The target was the ribonuclease VapC from Methylobacteriaceae.

Target sequence: MTGLLFFDTNLLIYAMDPRDPTRRAASMALIGQARTLRRLVVSPQILNECYRVLVHRLRLADAPSAARYLSAFHGACTAPLDVDTHRSAIELEARHGLSWWDSLAVASALQARCDHFVSEDLNDGQAIEALTVVNPFTWNARARLALI

Starting antibody Fv, numbered sequentially along each chain: VH: DVQLQESGPSLVKPSQTLSLTCSVTGDSITRNSWSWIRKFPGNRLEYMGYVLFDGETGYNPSLKSRISITRDTSKNQYYLDLNSVTTEDTATYYCANLQLEYWGQGTLVTVSA VL: DIVLTQSPATLSVTPGNSVSLSCRASQSIKNHLHWYQQKSHESPRLLIKYANQLASGIPSRFSGSGSGTDFTLSINSVETEDFGMYFCQQDLTPNVTFGGGTKLEIK

The predicted pose of the binder on its target:
Amino acid sequence: MTGLLFFDTNLLIYAMDPRDPTRRAASMALIGQARTLRRLVVSPQILNECYRVLVHRLRLADAPSAARYLSAFHGACTAPLDVDTHRSAIELEARHGLSWWDSLAVASALQARCDHFVSEDLNDGQAIEALTVVNPFTWNARARLALI
Amino acid sequence: DVQLQESGPSLVKPSQTLSLTCSVTGDSITRNSWSWIRKFPGNRLEYMGYVLFDGETGYNPSLKSRISITRDTSKNQYYLDLNSVTTEDTATYYCANLQLEYWGQGTLVTVSA
Amino acid sequence: DIVLTQSPATLSVTPGNSVSLSCRASQSIKNHLHWYQQKSHESPRLLIKYANQLASGIPSRFSGSGSGTDFTLSINSVETEDFGMYFCQQDLTPNVTFGGGTKLEIK
């Protein structure tokens, strides 16, 4: 019944960001629940973007701390990032008008057979092929994702 | 296929508690979140409140002191209690899922002396 | 409360013609606007979700558009089974609200 949930980069960043304690707490809870249920999916793109933001752009962590944090997601990094992903992202960008990096993340999520794309940045409720976008910070997001 | 069916009294006297049951078939109520809605004479719809799959509830502020939504997972049912009713509570009451995609048939409740 | 104002209150149409129904929100609800049809003696039926997504099993003559505060339901070539009430509904906040409805009736 309940399928795989692809988590956008910002969810991983918010869990490490003390500047927004509400989003931090919500993101930590969502990540923890999805991981416990073995529904959490990320791609190498998500890990790499998160590292760059944590270490270089926002400086919320040094490199060793970011590496330890991100290593906890290695088991959930089951969405591919290969030539087929690249080709699919080009088609998705043309069909749906997403930014390139969003198109690439969505392509990875589709190839991993995710049902939901958890993102604040895309339009909530949007259907992109077999994916449904859910903004995790809406009041009914947990019900829509079938998370406790 | 998930189906919802409202049941309860069609006539309630003022000052009493209106109690309705929604029976859910085709799925466990713990796998979804559920709503109560009512439609007044004159075709005005009002969302009354919800119960989430973990048991958390939320209520329309205009009803907050009078409303209770509960569930019994062993019977696969959830309930509406509305206290201290007046004739202004006369309406057709619907149960539905949280996203309002599946609705029961509705049950008319008249509040009259 | 987020108020949804539907217009017109009543719309008379000859079958085969096309119509548009308006819903205006008192503040931005982004794309969190859904449309329902309710015929006499029936429960509401979801037509459009998230402003513009056709619900499962709904004929393609129905479409939705808009975002923010102004939303439109369009019915291309109205059929006799389309007459009834139409409601918009928002769920951006937990205080869910409905519009006052538009009655679509035969001219």
């Amino acid at each position: 019944m309940t399928g795989l949930l692809f988590f956008d980069t910002n969810l991983l960043i918010y869990a490490m960001d003390p500047r927004d304690p509400t989003r931090r707490a919500a993101s930590m809870a969502l990540i923890g629940q999805a991981r416990t249920l073995r529904r959490l999916v990320v791609s190498p793109q998500i890990l790499n973007e998160c590292y760059r933001v944590l270490v270089h752009r926002l400086r919320l962590a040094d490199a060793p701390s970011a590496a330890r944090y991100l290593s906890a997601f290695h088991g959930a990094c089951t969405a591919p990032l290969d030539v087929d992903t690249h080709r699919s992202a080009i088609e998705l960008e043309a069909r749906h008008g997403l930014s390139w990096w969003d198109s690439l993340a969505v392509a990875s999520a589709l190839q991993a057979r995710c049902d939901h794309f958890v993102s604040e940045d895309l339009n909530d409720g949007q259907a992109i092929e077999a994916l449904t976008v859910v903004n995790p910070f809406t009041w009914n997001a947990r019900a829509r994702l079938a998370l406790i | 296929d998930v189906q919802l069916q409202e049941s309860g009294p069609s006539l309630v006297k003022p000052s009493q508690t209106l109690s309705l049951t929604c029976s859910v078939t085709g799925d466990s109520i713990t796998r979804n979140s559920w709503s109560w809605i009512r439609k007044f004479p004159g075709n005005r719809l009002e969302y009354m409140g919800y119960v989430l799959f973990d048991g958390e509830t939320g209520y329309n502020p205009s009803l907050k002191s009078r409303i209770s939504i509960t569930r019994d997972t062993s019977k696969n049912q959830y309930y509406l209690d509305l206290n201290s009713v007046t004739t202004e509570d006369t309406a057709t009451y619907y149960c539905a899922n949280l996203q309002l995609e599946y609705w029961g048939q509705g049950t008319l409740v008249t509040v009259s002396a | 409360d987020i108020v949804l104002t539907q217009s017109p209150a009543t719309l008379s149409v000859t079958p085969g013609n096309s119509v548009s129904l308006s819903c205006r929100a008192s503040q931005s609800i982004k794309n969190h606007l859904h449309w329902y049809q309710q015929k006499s003696h029936e429960s509401p039926r979801l037509l459009i979700k998230y402003a513009n997504q056709l619900a499962s099993g709904i004929p393609s003559r129905f479409s939705g558009s808009g975002s923010g505060t102004d939303f439109t339901l369009s019915i291309n070539s109205v059929e006799t089974e389309d007459f009834g009430m139409y409601f918009c509904q928002q769920d951006l906040t937990p205080n869910v609200t409905f519009g006052g409805g538009t009655k679509l009736e035969i001219k």

Nothing was measured in the laboratory; all structures and effects on binding were computed predictions.

## Trial 1: VH F53V + VL Y50K + VL L92P

Together, VH F53V + VL Y50K + VL L92P were predicted to weaken binding greatly relative to the starting design, which remained the baseline. VH F53 in CDR-H2 had rested against target R142, A143, L147 and I148. VL Y50 in CDR-L2 had covered target D124 and G125 and hydrogen-bonded to R144, while VL L92 in CDR-L3 had only grazed target W139. The variant could not be placed reliably. Losing both aromatic rings was a plausible cause, but no single edit could be blamed.

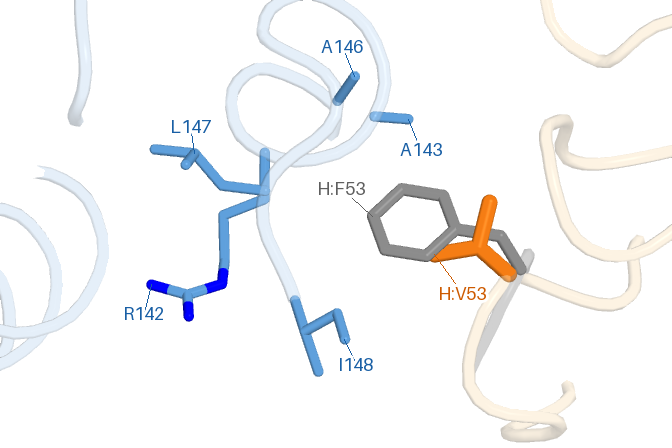
VH F53V is overlaid on the baseline pose near target R142, A143, L147 and I148, with the old side chain gray, the new one orange and the target blue. Here and below, any dashes link polar atoms that lie close in one sampled model; the text counts only contacts that most of the models share.

## Trial 2: VL Y50R

With VL Y50R alone, predicted affinity decreased sharply, and the edit was dropped. No dependable complex emerged. Arginine removed the ring that had lain over target D124 and G125 and probably brought a positive charge near target R144; either change could have been costly.

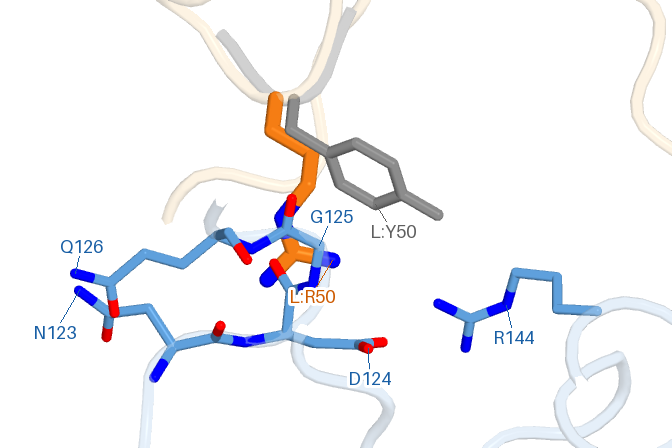
VL Y50R is overlaid on the baseline pose beside target D124, G125 and R144.

## Trial 3: VH L98A

VH L98A, in CDR-H3, was predicted to impair binding and was not kept. The leucine had pressed against target W139, and with alanine the binding geometry became uncertain. A methyl group was probably too short to cover that large hydrophobic ring.

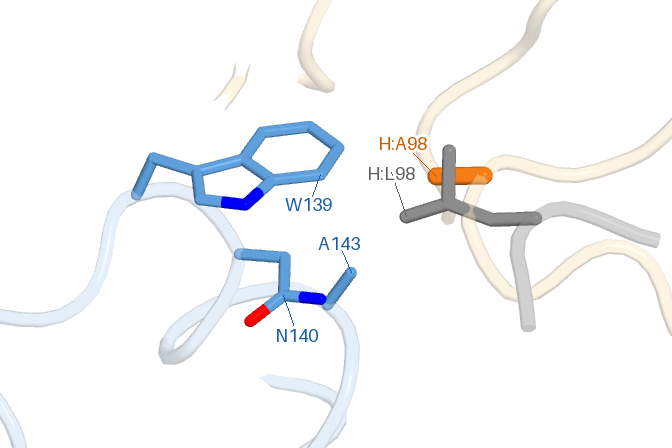
VH L98A is shown with target W139, N140 and A143.

## Trial 4: VL P94F

VL P94F, in CDR-L3, left predicted affinity about the same, so the baseline stood. Phenylalanine lay against target W139, as proline had. Elsewhere, VH E56 gained a salt bridge to target R142, while VL T93 lost its backbone hydrogen bond to target W139. These shifts may have offset each other.

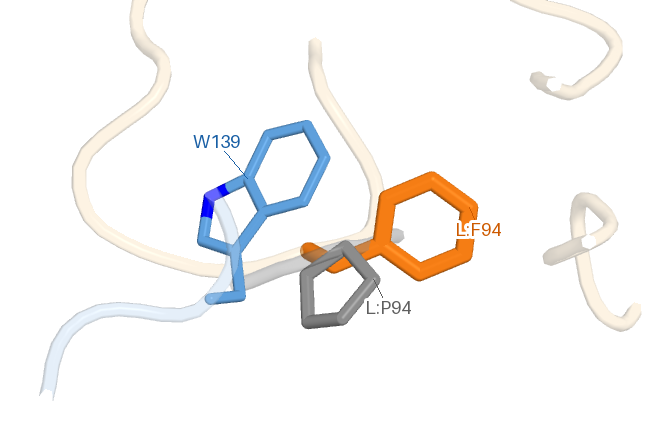
VL P94F is shown beside target W139.

## Trial 5: VL L92Y

The predicted effect of VL L92Y was roughly neutral, and leucine stayed. Both side chains only brushed target W139, suggesting that this position offered a larger ring little to engage.

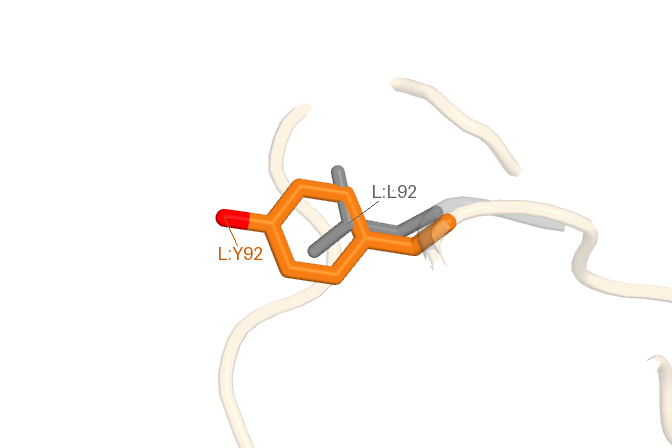
VL L92Y is shown with no target residue near enough to draw.

## Trial 6: VL T93R

VL T93R made the design less likely to bind, by the model, and was set aside. This CDR-L3 threonine had hydrogen-bonded through its backbone to target W139, whereas the variant had no trustworthy placement. Arginine retains those backbone atoms, so its bulk or charge may have unsettled the loop.

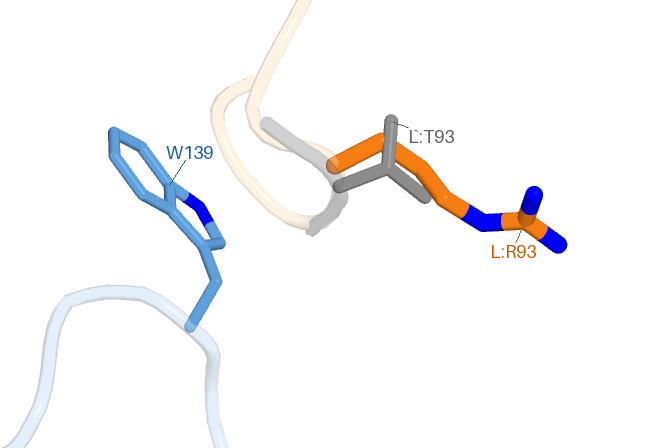
VL T93R appears next to target W139.

## Trial 7: VL P94K

VL P94K was predicted to strengthen binding and entered the baseline. Like proline, lysine rested against target W139, so the contacts did not explain the gain. Its methylene chain can lie along an indole ring, and its charged tip can interact favorably with an aromatic face, but neither mechanism was established.

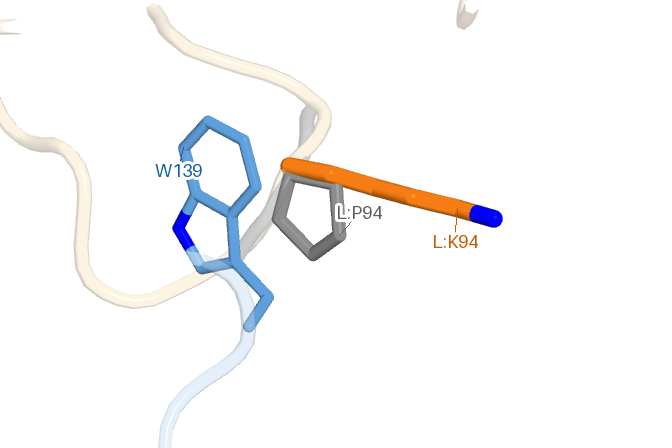
VL P94K is shown with target W139.

## Trial 8: VL K94G

Predicted affinity decreased steeply with VL K94G, so lysine was retained. Glycine removed the side chain that had met target W139, and the model found no convincing bound arrangement. Proline, phenylalanine and lysine had all supplied surface there; glycine probably left a gap and may also have loosened CDR-L3.

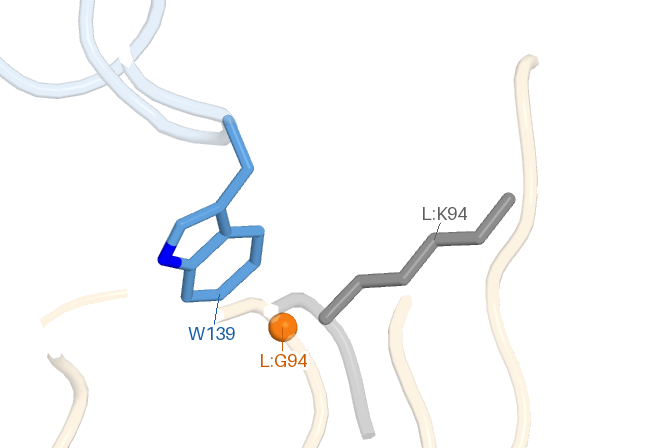
VL K94G appears beside target W139.

## Trial 9: VH N32F

VH N32F, in CDR-H1, had a negative predicted effect and was discarded. Asparagine had made no consistent contact with the target, and phenylalanine only skimmed target A146. The ring may have disturbed its own loop for little return, though the contacts left the cause open.

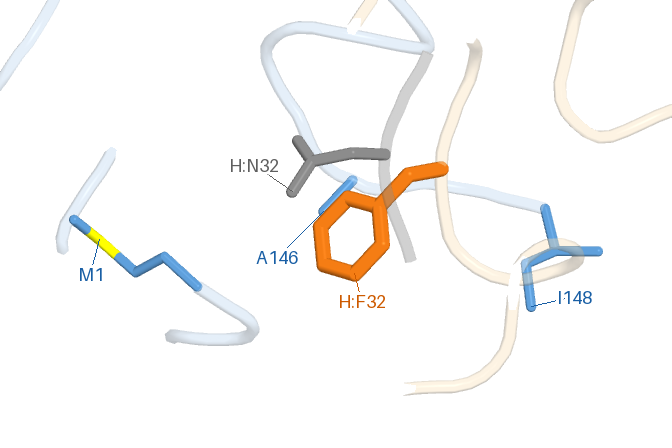
VH N32F is shown with target M1, A146 and I148.

## Trial 10: VL Y50H

VL Y50H was predicted to weaken binding, and the baseline kept tyrosine. Histidine still lay against target G125 but lost the contact with target D124 and the hydrogen bond to R144. The smaller ring seemed to preserve part of tyrosine's role while lacking the reach of its hydroxyl.

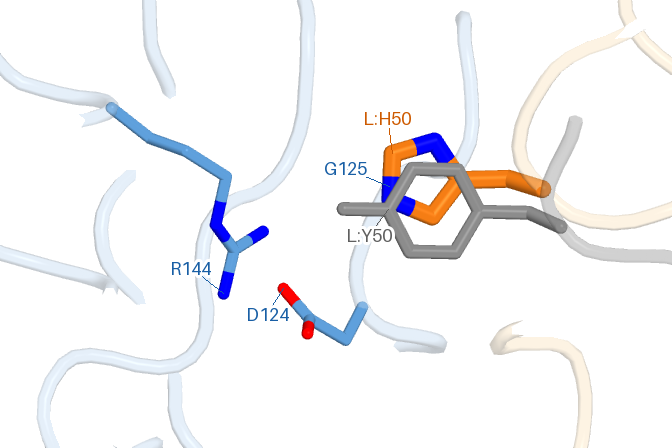
VL Y50H is shown among target D124, G125 and R144.

## Trial 11: VH R31W

By the model, VH R31W made binding less likely, and it was not carried forward. This CDR-H1 arginine had made only glancing contact with target I148, whereas tryptophan settled against it. The closer hydrophobic contact did not account for the result, a reminder that added contact need not raise predicted affinity.

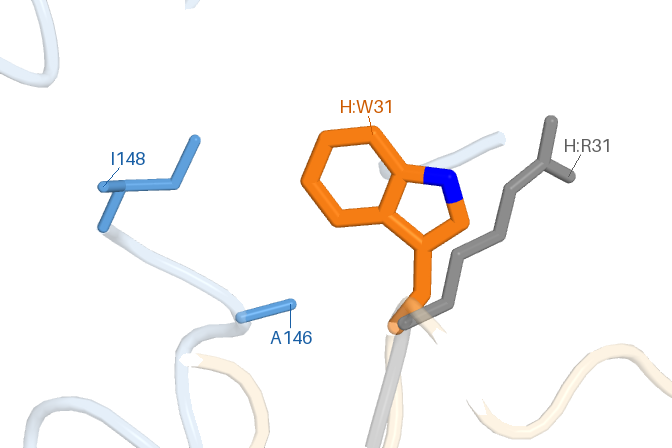
VH R31W appears with target A146 and I148.

## Trial 12: VH D54Y

VH D54Y, in CDR-H2, was predicted to impair binding severely, leaving the baseline unchanged. Aspartate had formed a salt bridge with target R142, which neutral tyrosine could not reproduce. With no reliable structure for the variant, it was unclear whether the lost charge or tyrosine's own fit mattered more.

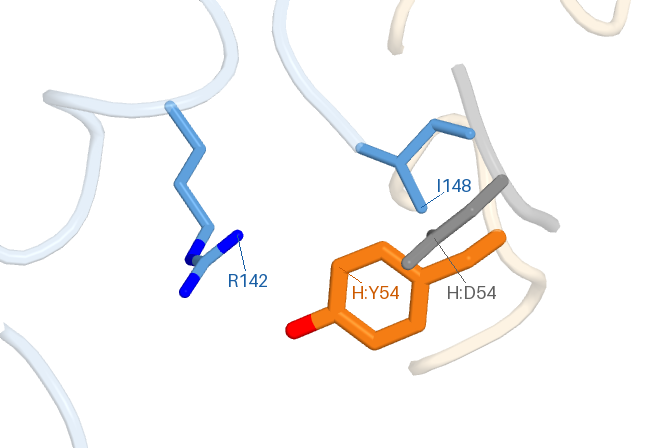
VH D54Y is shown near target R142 and I148.

## Trial 13: VL Y50E

The predicted effect of VL Y50E was strongly negative, and the edit was rejected. The model could not settle on a complex. Glutamate might have paired with target R144, but it lacked the ring that had covered target D124 and G125 and risked repelling that aspartate. Since both charges had fared badly here, tyrosine's shape and hydroxyl appeared to be what counted.

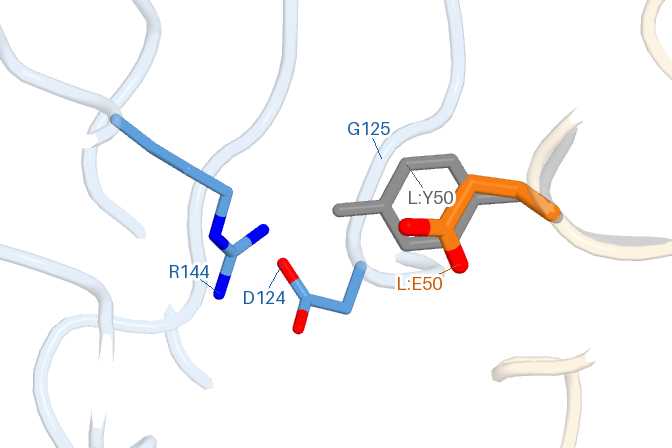
VL Y50E is overlaid on the baseline pose with target D124, G125 and R144.

## Trial 14: VH D54W

Predicted affinity increased with VH D54W, which joined VL P94K in the baseline. The salt bridge to target R142 gave way to tryptophan lying against both R142 and I148. Neighboring VH F53 lost its contact with target R142 and gained one with A146. The salt bridge was therefore dispensable in the model. The broad indole may have spanned the arginine and isoleucine in a way that tyrosine's single ring could not.

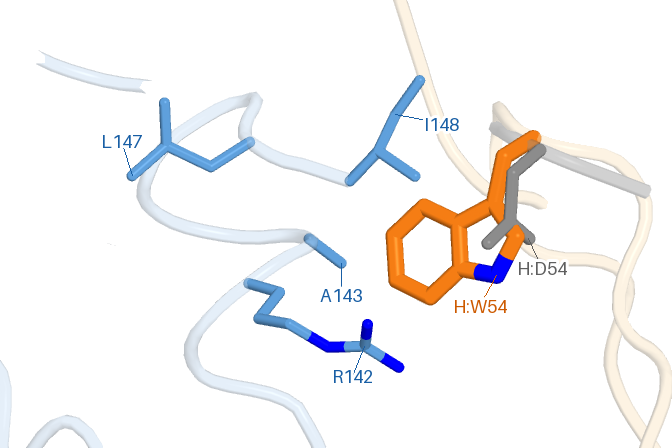
VH D54W is shown with target R142, A143, L147 and I148.

## Trial 15: VH Y50F + VH L52F + VH F53H

The CDR-H2 edits VH Y50F + VH L52F + VH F53H were predicted to improve binding, and all entered the baseline. VH F50 stayed against target W139 without the hydroxyl. Where VH L52 had scarcely reached target A143, phenylalanine met both A143 and W139. VH H53 kept the contact with target A146, gave up close packing with A143, L147 and I148, and hydrogen-bonded to the L147 backbone. VL V96 also regained a contact with target W139 seen in the starting design.

Fuller enclosure of the tryptophan and the new hydrogen bond could each have helped, but no edit was tested alone.

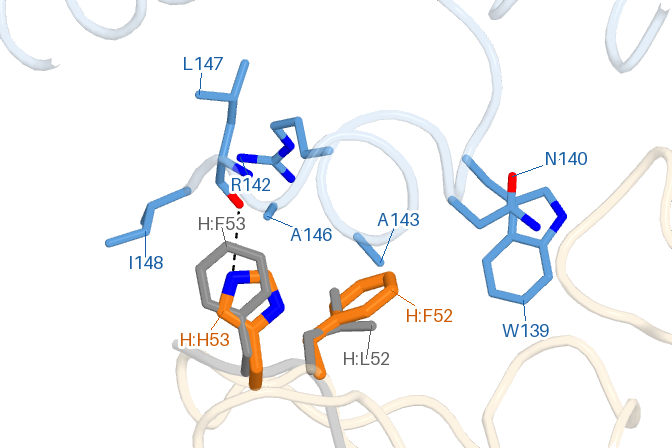
VH F53H and VH L52F are shown with target residues including W139, A143, A146 and L147.

## Trial 16: VH F50I + VH F52H + VL K94L

VH F50I + VH F52H + VL K94L made the design far less likely to bind, by the model, and none was kept. Each replaced residue had bordered target W139, and VH F52 had also met target A143. The variant's position on the target was unresolved. Swapping a flat ring for a branched chain, introducing a smaller polar ring and removing lysine probably disrupted the pocket around target W139, although the individual effects could not be separated.

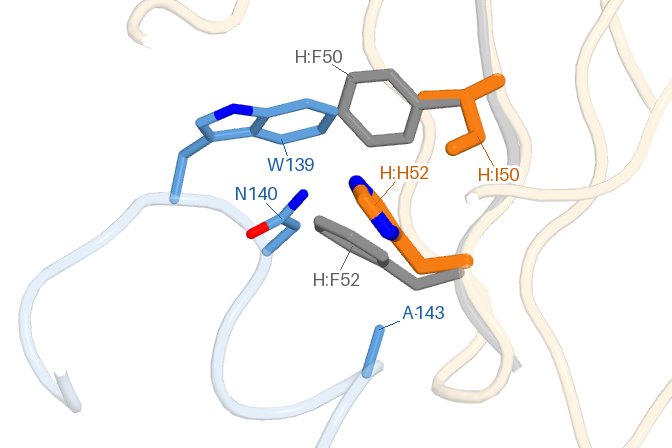
VH F52H and VH F50I are overlaid on the baseline pose near target W139, N140 and A143.

## The resulting design

The best design came from trial 15 and carried VH Y50F + VH L52F + VH F53H + VH D54W + VL P94K. Its predicted binding was far better than that of the starting design, and its interface was modelled with confidence.

Final sequences: VH: DVQLQESGPSLVKPSQTLSLTCSVTGDSITRNSWSWIRKFPGNRLEYMGFVFHWGETGYNPSLKSRISITRDTSKNQYYLDLNSVTTEDTATYYCANLQLEYWGQGTLVTVSA VL: DIVLTQSPATLSVTPGNSVSLSCRASQSIKNHLHWYQQKSHESPRLLIKYANQLASGIPSRFSGSGSGTDFTLSINSVETEDFGMYFCQQDLTKNVTFGGGTKLEIK

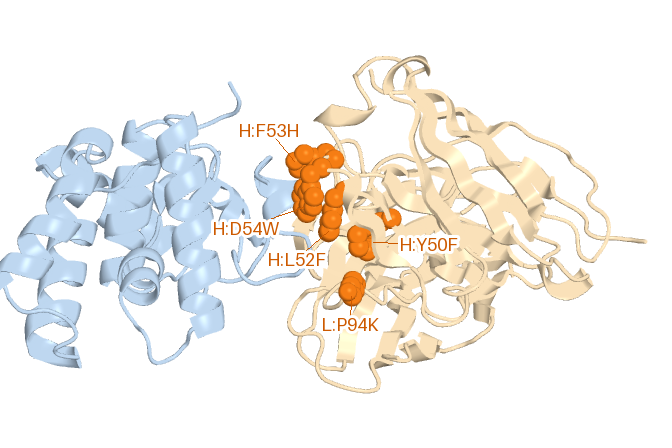
The whole final complex is shown with the target pale blue, the binder pale orange and the side chains that differ from the start as orange spheres.

## What the predictions favored

The predictions favored a snug, largely hydrophobic pocket around target W139. It was lined by aromatic rings at VH 50 and 52, leucine at VH 98, valine at VL 96 and lysine at VL 94, with backbone hydrogen bonds from VL D91 and T93.

At target D124, G125 and R144, they favored tyrosine at VL 50 over every replacement tried, probably because it supplied both a flat surface and a hydrogen bond. The polar residues VL N31, H32 and Q53 hydrogen-bonded to this patch, and VH Q99 lay against target R144, but these positions were never varied.

Along the target's C-terminal stretch from R142 to I148, tryptophan at VH 54 was preferred to aspartate, and strongly to tyrosine. Histidine at VH 53 supplied a hydrogen bond to the target backbone, though it was supported only as part of a combination.

The predictions argued against stripping back VH 98 or VL 94, placing either charge at VL 50, putting arginine at VL 93, or adding large aromatics at VH 31 and 32. Aromatic replacements at VL 92 and 94 brought no clear gain, so the preference appeared to be for side chains that fitted particular sites, with bulk alone offering little.